# Side-chain swaps in a minibinder against a hemerythrin-like protein

The target is a hemerythrin-like domain-containing protein from Pseudomonadota.

Target sequence: MPSLQWSETLANGLAQMDDTHREFVDLYNRVAEANAEDFLAAYDAFVTHTEAHFTLENRWMEAVDFPGCHRAEHERVLVVLHDIRKRVLSGDLFFAKRLVEELPAWFDNHVNGMDAALAFHLNSVGYDVDAGGFGAHHDPAVVKPVACS

Starting binder sequence: MLSPEEEERRLQELLDEFVERAVERGLDSDEAREAFKIYLAMFELFSGQSPVPAGFTEKDLDRLVEEYEREQKKLKRRKRQ

Predicted starting complex, target first:
Amino acid sequence: MPSLQWSETLANGLAQMDDTHREFVDLYNRVAEANAEDFLAAYDAFVTHTEAHFTLENRWMEAVDFPGCHRAEHERVLVVLHDIRKRVLSGDLFFAKRLVEELPAWFDNHVNGMDAALAFHLNSVGYDVDAGGFGAHHDPAVVKPVACS
Amino acid sequence: MLSPEEEERRLQELLDEFVERAVERGLDSDEAREAFKIYLAMFELFSGQSPVPAGFTEKDLDRLVEEYEREQKKLKRRKRQ
Repeated sequence: MPSLQWSETLANGLAQMDDTHREFVDLYNRVAEANAEDFLAAYDAFVTHTEAHFTLENRWMEAVDFPGCHRAEHERVLVVLHDIRKRVLSGDLFFAKRLVEELPAWFDNHVNGMDAALAFHLNSVGYDVDAGGFGAHHDPAVVKPVACS
Repeated sequence: MLSPEEEERRLQELLDEFVERAVERGLDSDEAREAFKIYLAMFELFSGQSPVPAGFTEKDLDRLVEEYEREQKKLKRRKRQ
């Protein structure tokens, strides 16, 4: 059975991000463990959380003019989640089951790749996610990360 | 590297080809089209590669159509039971 477990190797050291990722893990496992009767409700809770999660990170990225590939990855995930929901409503769980199998590896790579880069950059430029702005350690001379390729 | 217009054209051709083969196997055209769109989106997301120009071969397409047909038959059997 597919599962995802929180591990400190997933922590990026930005509490708001790490807390949101812990919630992602919990909601993913509810989807993976749901029976047919509960599946749509678990799936929708997961999608709603994922939308909020990406909205939060996208706001951070916009505030620091971060390269666009991270936001593009978020959009690709949401398109897949919404298209799969249409199939679930018609009673076809084929793609939902494949999604559940693929998400753990994707999440690990995304958190340890793209999200880690974002967390490092936010800290480097002195952006305070809790205040929603630049803090006392802001350094405008820090350059943006290299673009995606 | 394909231009955005050429990439879209190649994706549409691939989609049409899948649907044609699915219809030859008795599957619904509109449902096959929507299913393949989901497959392409998942392929790109989880492989990190575009399905065009060389992401799919004719053999890959046949295999995928057969897999889709098999799963649709299983689903219909479960619903009737």

Nothing here is measured; every structure and outcome is a computed prediction.

## Ala41Leu and Phe46Trp

Is the variant with Ala41Leu and Phe46Trp predicted to bind better than the starting design? No, it is predicted to be a poorer binder. In the binder's second helix, Leu41 rests against target Val80, which alanine only grazes. Trp46 meets the same target residues as phenylalanine: Leu99, Glu102, Leu103 and Trp106. Binder Ile38 loses touch with target Arg87. This pair alone cannot show which swap is responsible, and neither is kept.

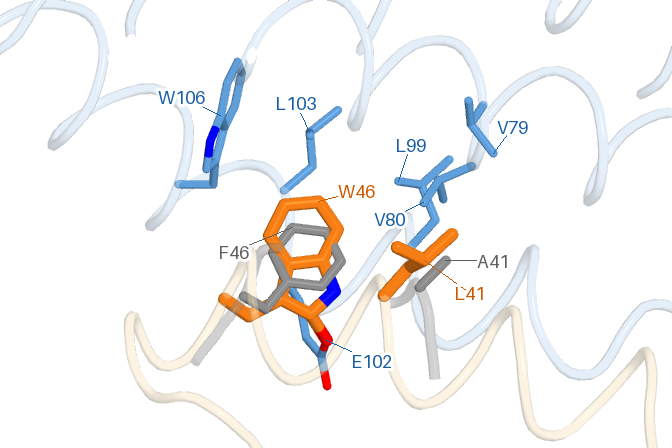
Ala41Leu and Phe46Trp, with old side chains in gray, new ones in orange, and target residues including Val80, Leu99 and Trp106 in blue. The close-ups each come from a single predicted structure, whose polar contacts are dashed; the text counts only contacts that most of the models share.

## Lys79Thr

Is Lys79Thr bad news for binding? No, the prediction is neutral. Lys79, near the end of the binder's third helix, only brushes target Ser90, and threonine finds no lasting partner. There seems to be little to lose here, and the parent sequence, the best design so far, stays unchanged.

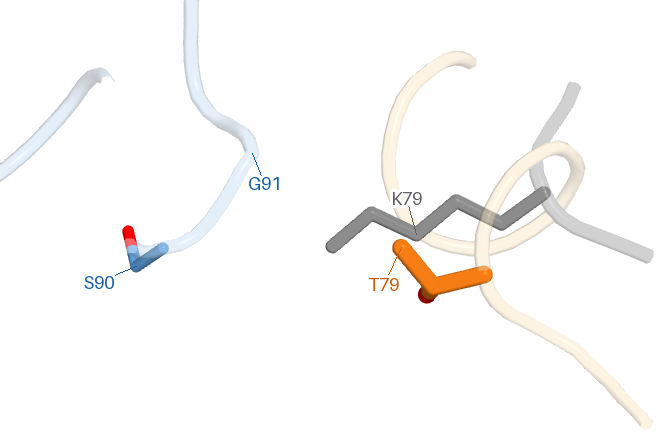
Lys79Thr beside target Ser90 and Gly91.

## Phe46Asn

Is Phe46Asn harmful or helpful to the complex? Neither; its computed effect is roughly neutral. The binder gives up the ring's contacts with target Leu99, Leu103 and Trp106, while the small amide hydrogen-bonds to target Glu102. Binder Met42 also loses target Val80 and Ile84, the latter passing to binder Ile38. The polar bond may offset the lost nonpolar contact, but the parent sequence keeps Phe46.

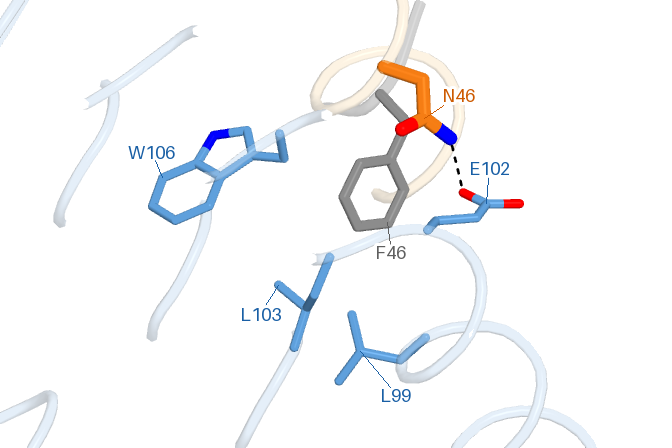
Phe46Asn with target Leu99, Glu102, Leu103 and Trp106.

## Leu75Arg

Does the Leu75Arg variant retain, exceed or fall short of the parent sequence's binding? It is predicted to retain it. Leu75, in the binder's third helix, lies against target Asp92. Arginine also reaches target Gly91 and Ser90, hydrogen-bonding to the serine's backbone and side chain, and binder Glu71 gains a salt bridge to target Lys97. However, the new positive charge sits near target Arg87, which may cancel these gains. The swap is not adopted.

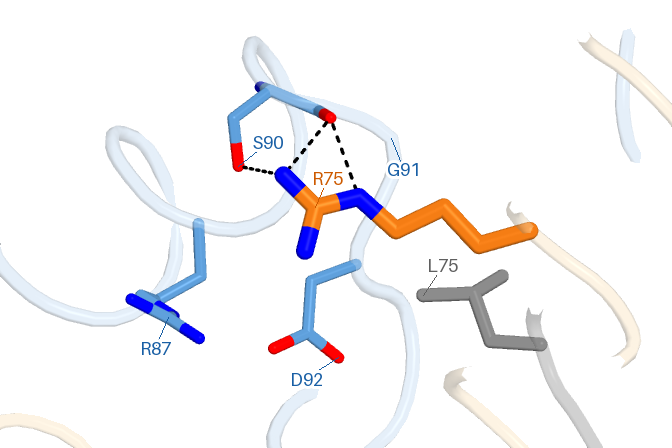
Leu75Arg with target Arg87, Ser90, Gly91 and Asp92.

## Ala41Leu

Which word fits binding with Ala41Leu alone, stronger or weaker? Neither; modelled binding is about equal. Alanine grazes target Val80, and leucine only skims target Val79, Val80 and Asp83. The extra bulk apparently finds little to fill at this edge of the interface, so Ala41 stays.

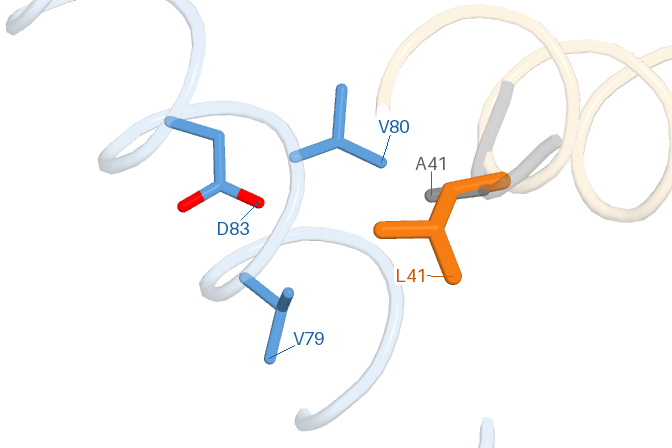
Ala41Leu near target Val79, Val80 and Asp83.

## Phe46Trp

Could Phe46Trp alone cost the binder some of its grip? Yes, the predicted grip loosens. Both rings touch target Leu99, Glu102, Leu103 and Trp106, so the contacts do not explain the loss. Since the smaller asparagine is tolerated, tryptophan may be too bulky to sit comfortably. This swap probably also accounts for the earlier loss alongside Ala41Leu, and it is dropped.

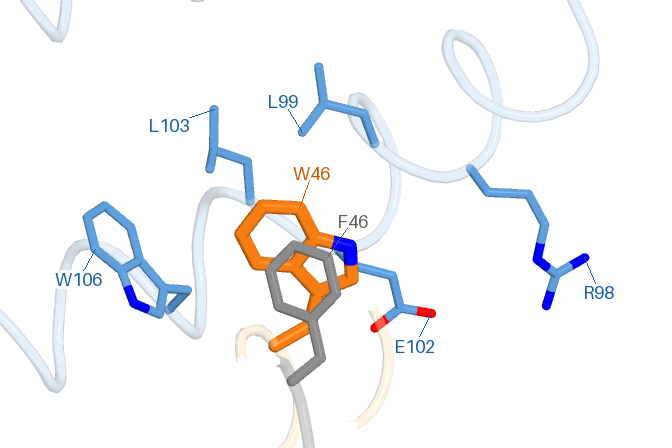
Phe46Trp among target Arg98, Leu99, Glu102, Leu103 and Trp106.

## Ile38Trp and Phe46Tyr

Do Ile38Trp and Phe46Tyr make a better binder than the parent sequence? No, they are predicted to make a far poorer one. In the binder's second helix, Trp38 keeps isoleucine's contacts with target Asp83, Arg87 and Phe95. Tyr46 holds on to target Glu102 and Trp106 but loses Leu99 and Leu103, and binder Arg63 comes near the like-charged target Arg98. Bulk at 38 or an awkwardly placed hydroxyl at 46 could be responsible. Neither swap is carried forward.

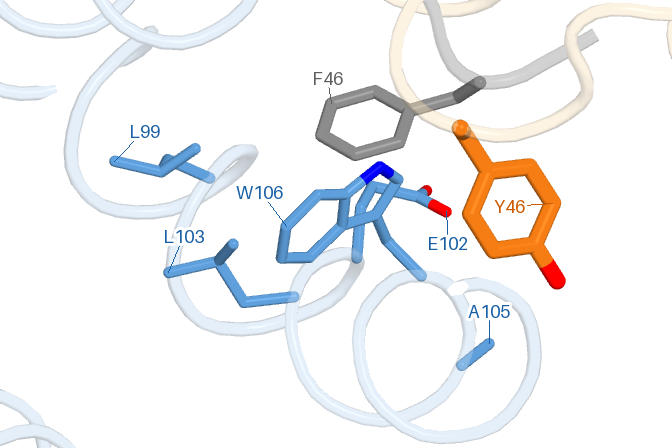
Phe46Tyr with target Leu99, Glu102, Leu103, Ala105 and Trp106.

## Leu75Tyr

Does Leu75Tyr spell trouble for binding? No, computed binding hardly changes. Tyrosine keeps leucine's contact with target Asp92, extends over target Ser90 and Gly91, and hydrogen-bonds to the serine's backbone. As with arginine, the added contacts bring no clear benefit, and the swap is left out.

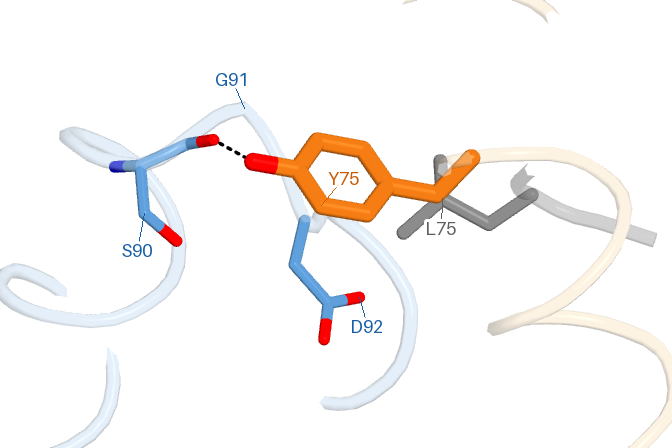
Leu75Tyr beside target Ser90, Gly91 and Asp92.

## Glu44Arg

Does Glu44Arg help or harm the complex? It is predicted to do great harm. Glu44, in the binder's second helix, has no persistent partner in this parent sequence, whereas arginine places a positive charge close to target Arg76. Repulsion is the likely cause, and the glutamate stays.

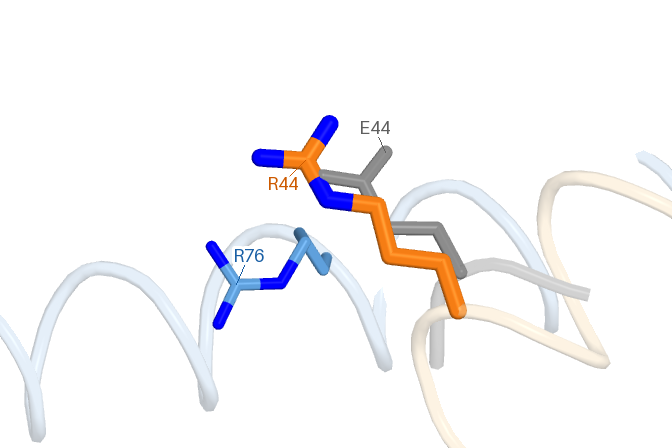
Glu44Arg near target Arg76.

## Glu31Asp

Does the Glu31Asp variant match, exceed or fall short of the parent sequence? It exceeds it in predicted binding. Glu31, early in the binder's second helix, makes only glancing contact with target Arg87, but aspartate forms a salt bridge with it. The charge is the same, so the shorter side chain probably positions it better. Asp31 joins the parent sequence.

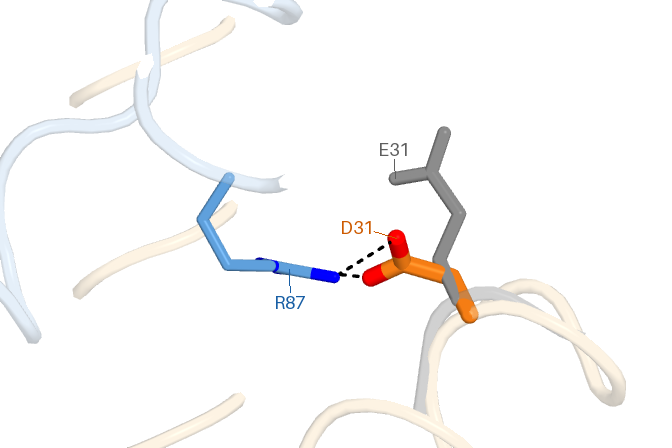
Glu31Asp beside target Arg87.

## Glu17Gln and Leu75Phe

Is binding stronger or weaker with Glu17Gln and Leu75Phe? Stronger, according to the prediction. Binder position 17, in the first helix, has no stable contact with the target before or after. Phe75 keeps leucine's contact with target Asp92 and adds Gly91, while target Ile84 trades binder Met42 for Ile38. A flat, nonpolar ring may suit this target loop, but the similar tyrosine brings no gain, and removing the charge at 17 could also matter. Both swaps enter the parent sequence.

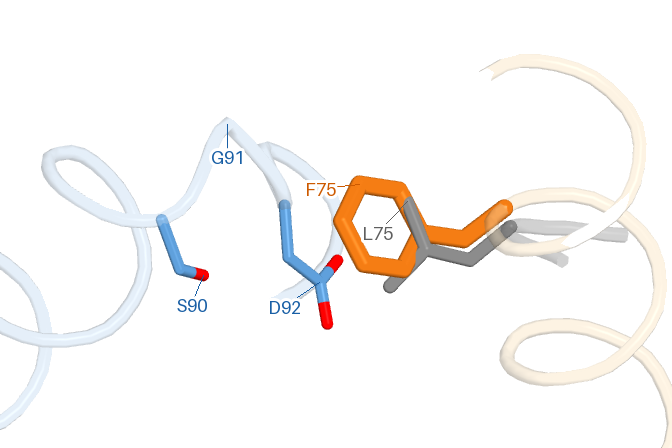
Leu75Phe with target Ser90, Gly91 and Asp92.

## Gln12Glu and Phe43Met

Could Gln12Glu and Phe43Met loosen the binder's hold? Yes, the modelled hold is much looser. Neither binder position, 12 in the first helix or 43 in the second, engages the target before or after. Binder Met42 takes target Ile84 back from binder Ile38 and loses target Val80. These shifts hardly explain so large a loss, which might instead arise within the binder's own fold. Both swaps are discarded.

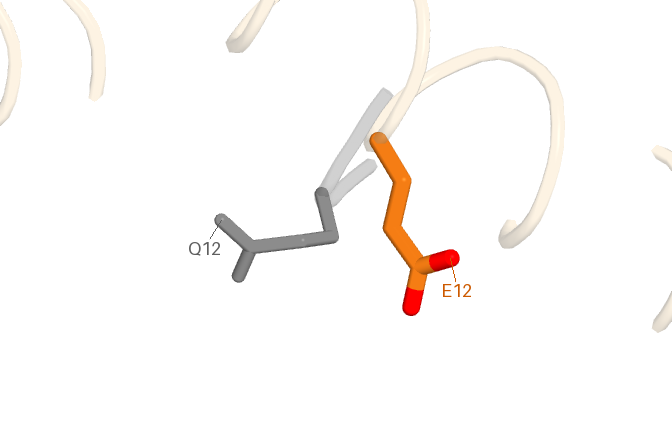
Gln12Glu, with no target residue close enough to be drawn.

## Ala35Gly and Glu66Asp

Is the version with Ala35Gly and Glu66Asp a better binder than the parent sequence? No, it is expected to be far poorer. Ala35, in the binder's second helix, sits against target Phe95, while glycine only skims that ring and target Arg87. Binder Ile38 loses target Ile84 and Phe95, and binder Tyr39 loses target Phe94. Position 66, in the third helix, has no regular target partner either way. That points toward the glycine without proving it, and neither swap is kept.

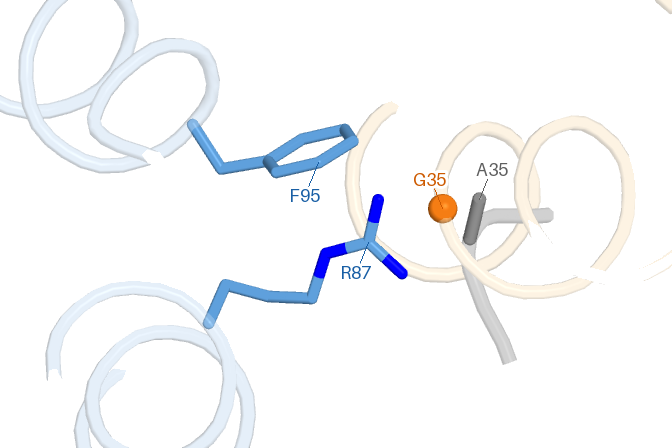
Ala35Gly near target Arg87 and Phe95.

## Leu45Val

Is Leu45Val bad news for binding? Yes, predicted binding suffers. Leu45, in the binder's second helix, nestles against target Val77, Val80 and Trp106. Valine keeps Val77 and touches target Arg76, but loses Val80 and Trp106. It is probably too short to span this hydrophobic patch, and its branching near the backbone generally suits helices less well. Leu45 stays.

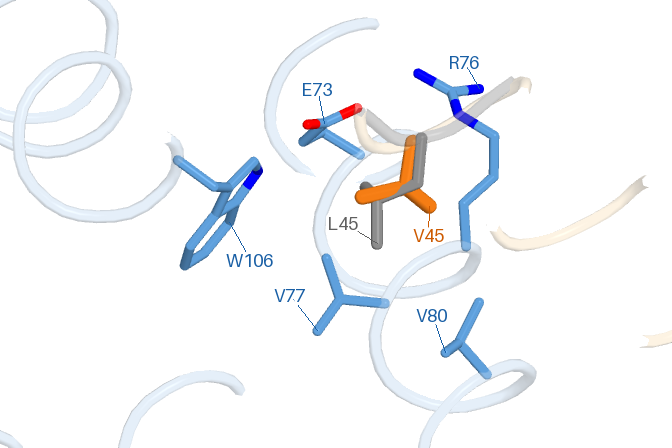
Leu45Val with target Arg76, Val77, Val80 and Trp106.

## Asp31Gln and Lys79Leu

Are Asp31Gln and Lys79Leu harmful or helpful? Neither; the pair is predicted to be roughly neutral. Binder position 31 exchanges its salt bridge with target Arg87 for a backbone hydrogen bond to the same residue. Leu79 loses the hydrogen bond that lysine makes, in this parent sequence, to the backbone of target Ser90. The salt bridge therefore seems replaceable, although the swaps could be masking each other. The parent sequence is unchanged.

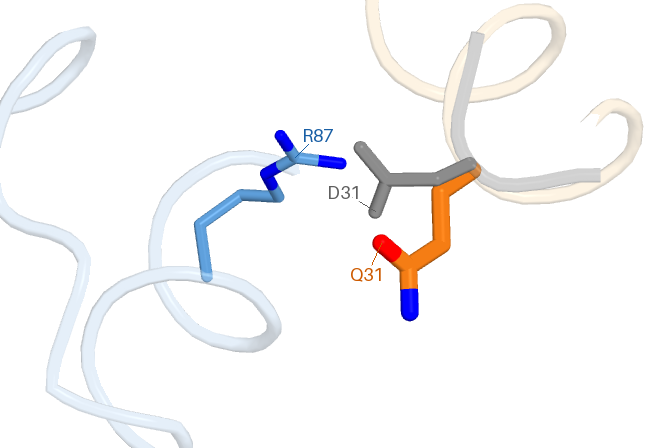
Asp31Gln beside target Arg87.

## Ala41Gly and Glu44Gln

With Ala41Gly and Glu44Gln, does the binder retain, exceed or fall short of the parent sequence's binding? In the computed comparison, it retains it. Gly41 grazes target Val80 as alanine does, and Gln44 leans on target Arg76 as glutamate now does. Binder Met42 and Leu45 lose target Val80, and binder Tyr39 loses target Phe94, at no evident cost. A negative charge at 44 appears dispensable, but neither swap is adopted.

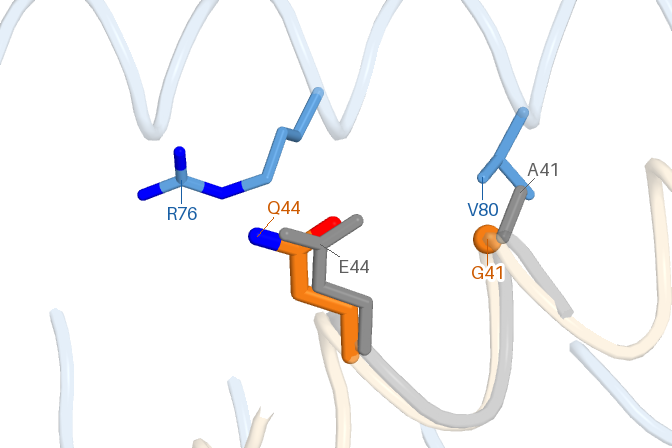
Ala41Gly and Glu44Gln with target Arg76 and Val80.

## Asp31Ala and Leu45Pro

Which describes binding with Asp31Ala and Leu45Pro, stronger or weaker? It is predicted to be much weaker. Ala31 loses the salt bridge to target Arg87, and Pro45 touches target Arg76 in place of Val77, Val80 and Trp106. The binder shifts on the target, its Ala35 leaving target Phe95 and its Ile38 leaving target Asp83 and Ile84, while its Met42 and Phe43 find new contacts. Proline probably disturbs the helix, though its share of the loss cannot be separated from alanine's. Both are dropped.

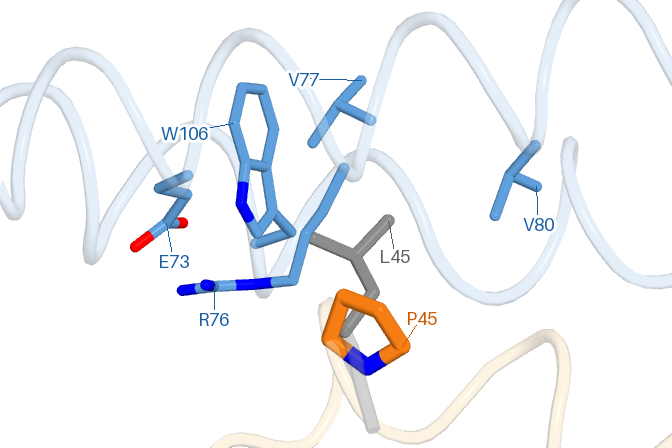
Leu45Pro with target Arg76, Val77, Val80 and Trp106.

## Ala35Gly

Could Ala35Gly by itself cost the binder some grip? Yes, the predicted grip loosens sharply. Without alanine's methyl group, the contact with target Phe95 becomes faint. Binder Ile38, Tyr39 and Glu44 lose target Phe95, Phe94 and Arg76 respectively, and binder Asp31 comes near the like-charged target Asp92. The methyl probably both seats the helix and stabilizes it. This swap is enough to account for the earlier loss alongside Glu66Asp, and Ala35 stays.

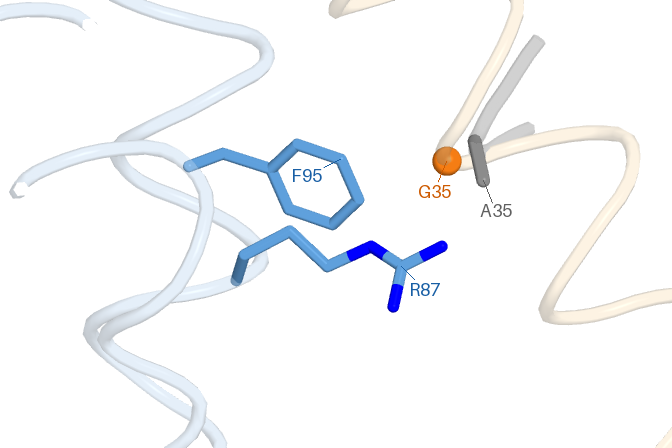
Ala35Gly with target Arg87 and Phe95.

## The resulting design

The best design overall carries Glu17Gln, Glu31Asp and Leu75Phe, and is predicted to bind far better than the starting design, with a confidently modelled interface.

Final binder sequence: MLSPEEEERRLQELLDQFVERAVERGLDSDDAREAFKIYLAMFELFSGQSPVPAGFTEKDLDRLVEEYEREQKKFKRRKRQ

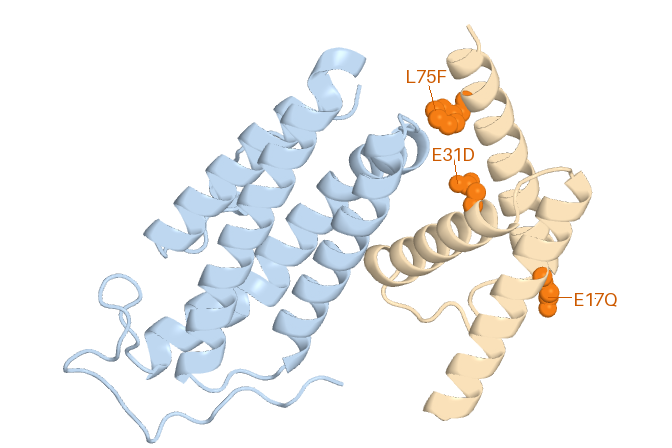
The whole final complex, with the target in pale blue, the binder in pale orange, and side chains that differ from the start as orange spheres.

## What does this target want from a binder?

The predictions favor a largely nonpolar face on the binder's second helix. Ala35, Ile38 and Tyr39 gather around target Phe95, while binder Met42, Leu45 and Phe46 cover target Val77, Val80, Leu99, Leu103 and Trp106. Position 35 benefits from alanine's methyl and 45 from leucine's reach, while 46 accepts either phenylalanine or a hydrogen-bonding asparagine.

At the rim, they favor aspartate over glutamate at binder position 31, facing target Arg87, though glutamine may also serve. Phe75 against the target's Gly91 and Asp92 is favored together with binder Gln17. The third helix also offers Glu67 to target Arg98, Glu71 to target Phe94 and Gln72 to target Asp92, contacts that no variant tests directly. Binder positions 41 and 79 appear tolerant.

The predictions argue against glycine at 35, arginine at 44 beside target Arg76, valine at 45 and tryptophan at 46. Proline at 45, tryptophan at 38 and tyrosine at 46 are suspect, though each appears only in a pair. Even positions away from the interface deserve care, as Gln12Glu with Phe43Met shows.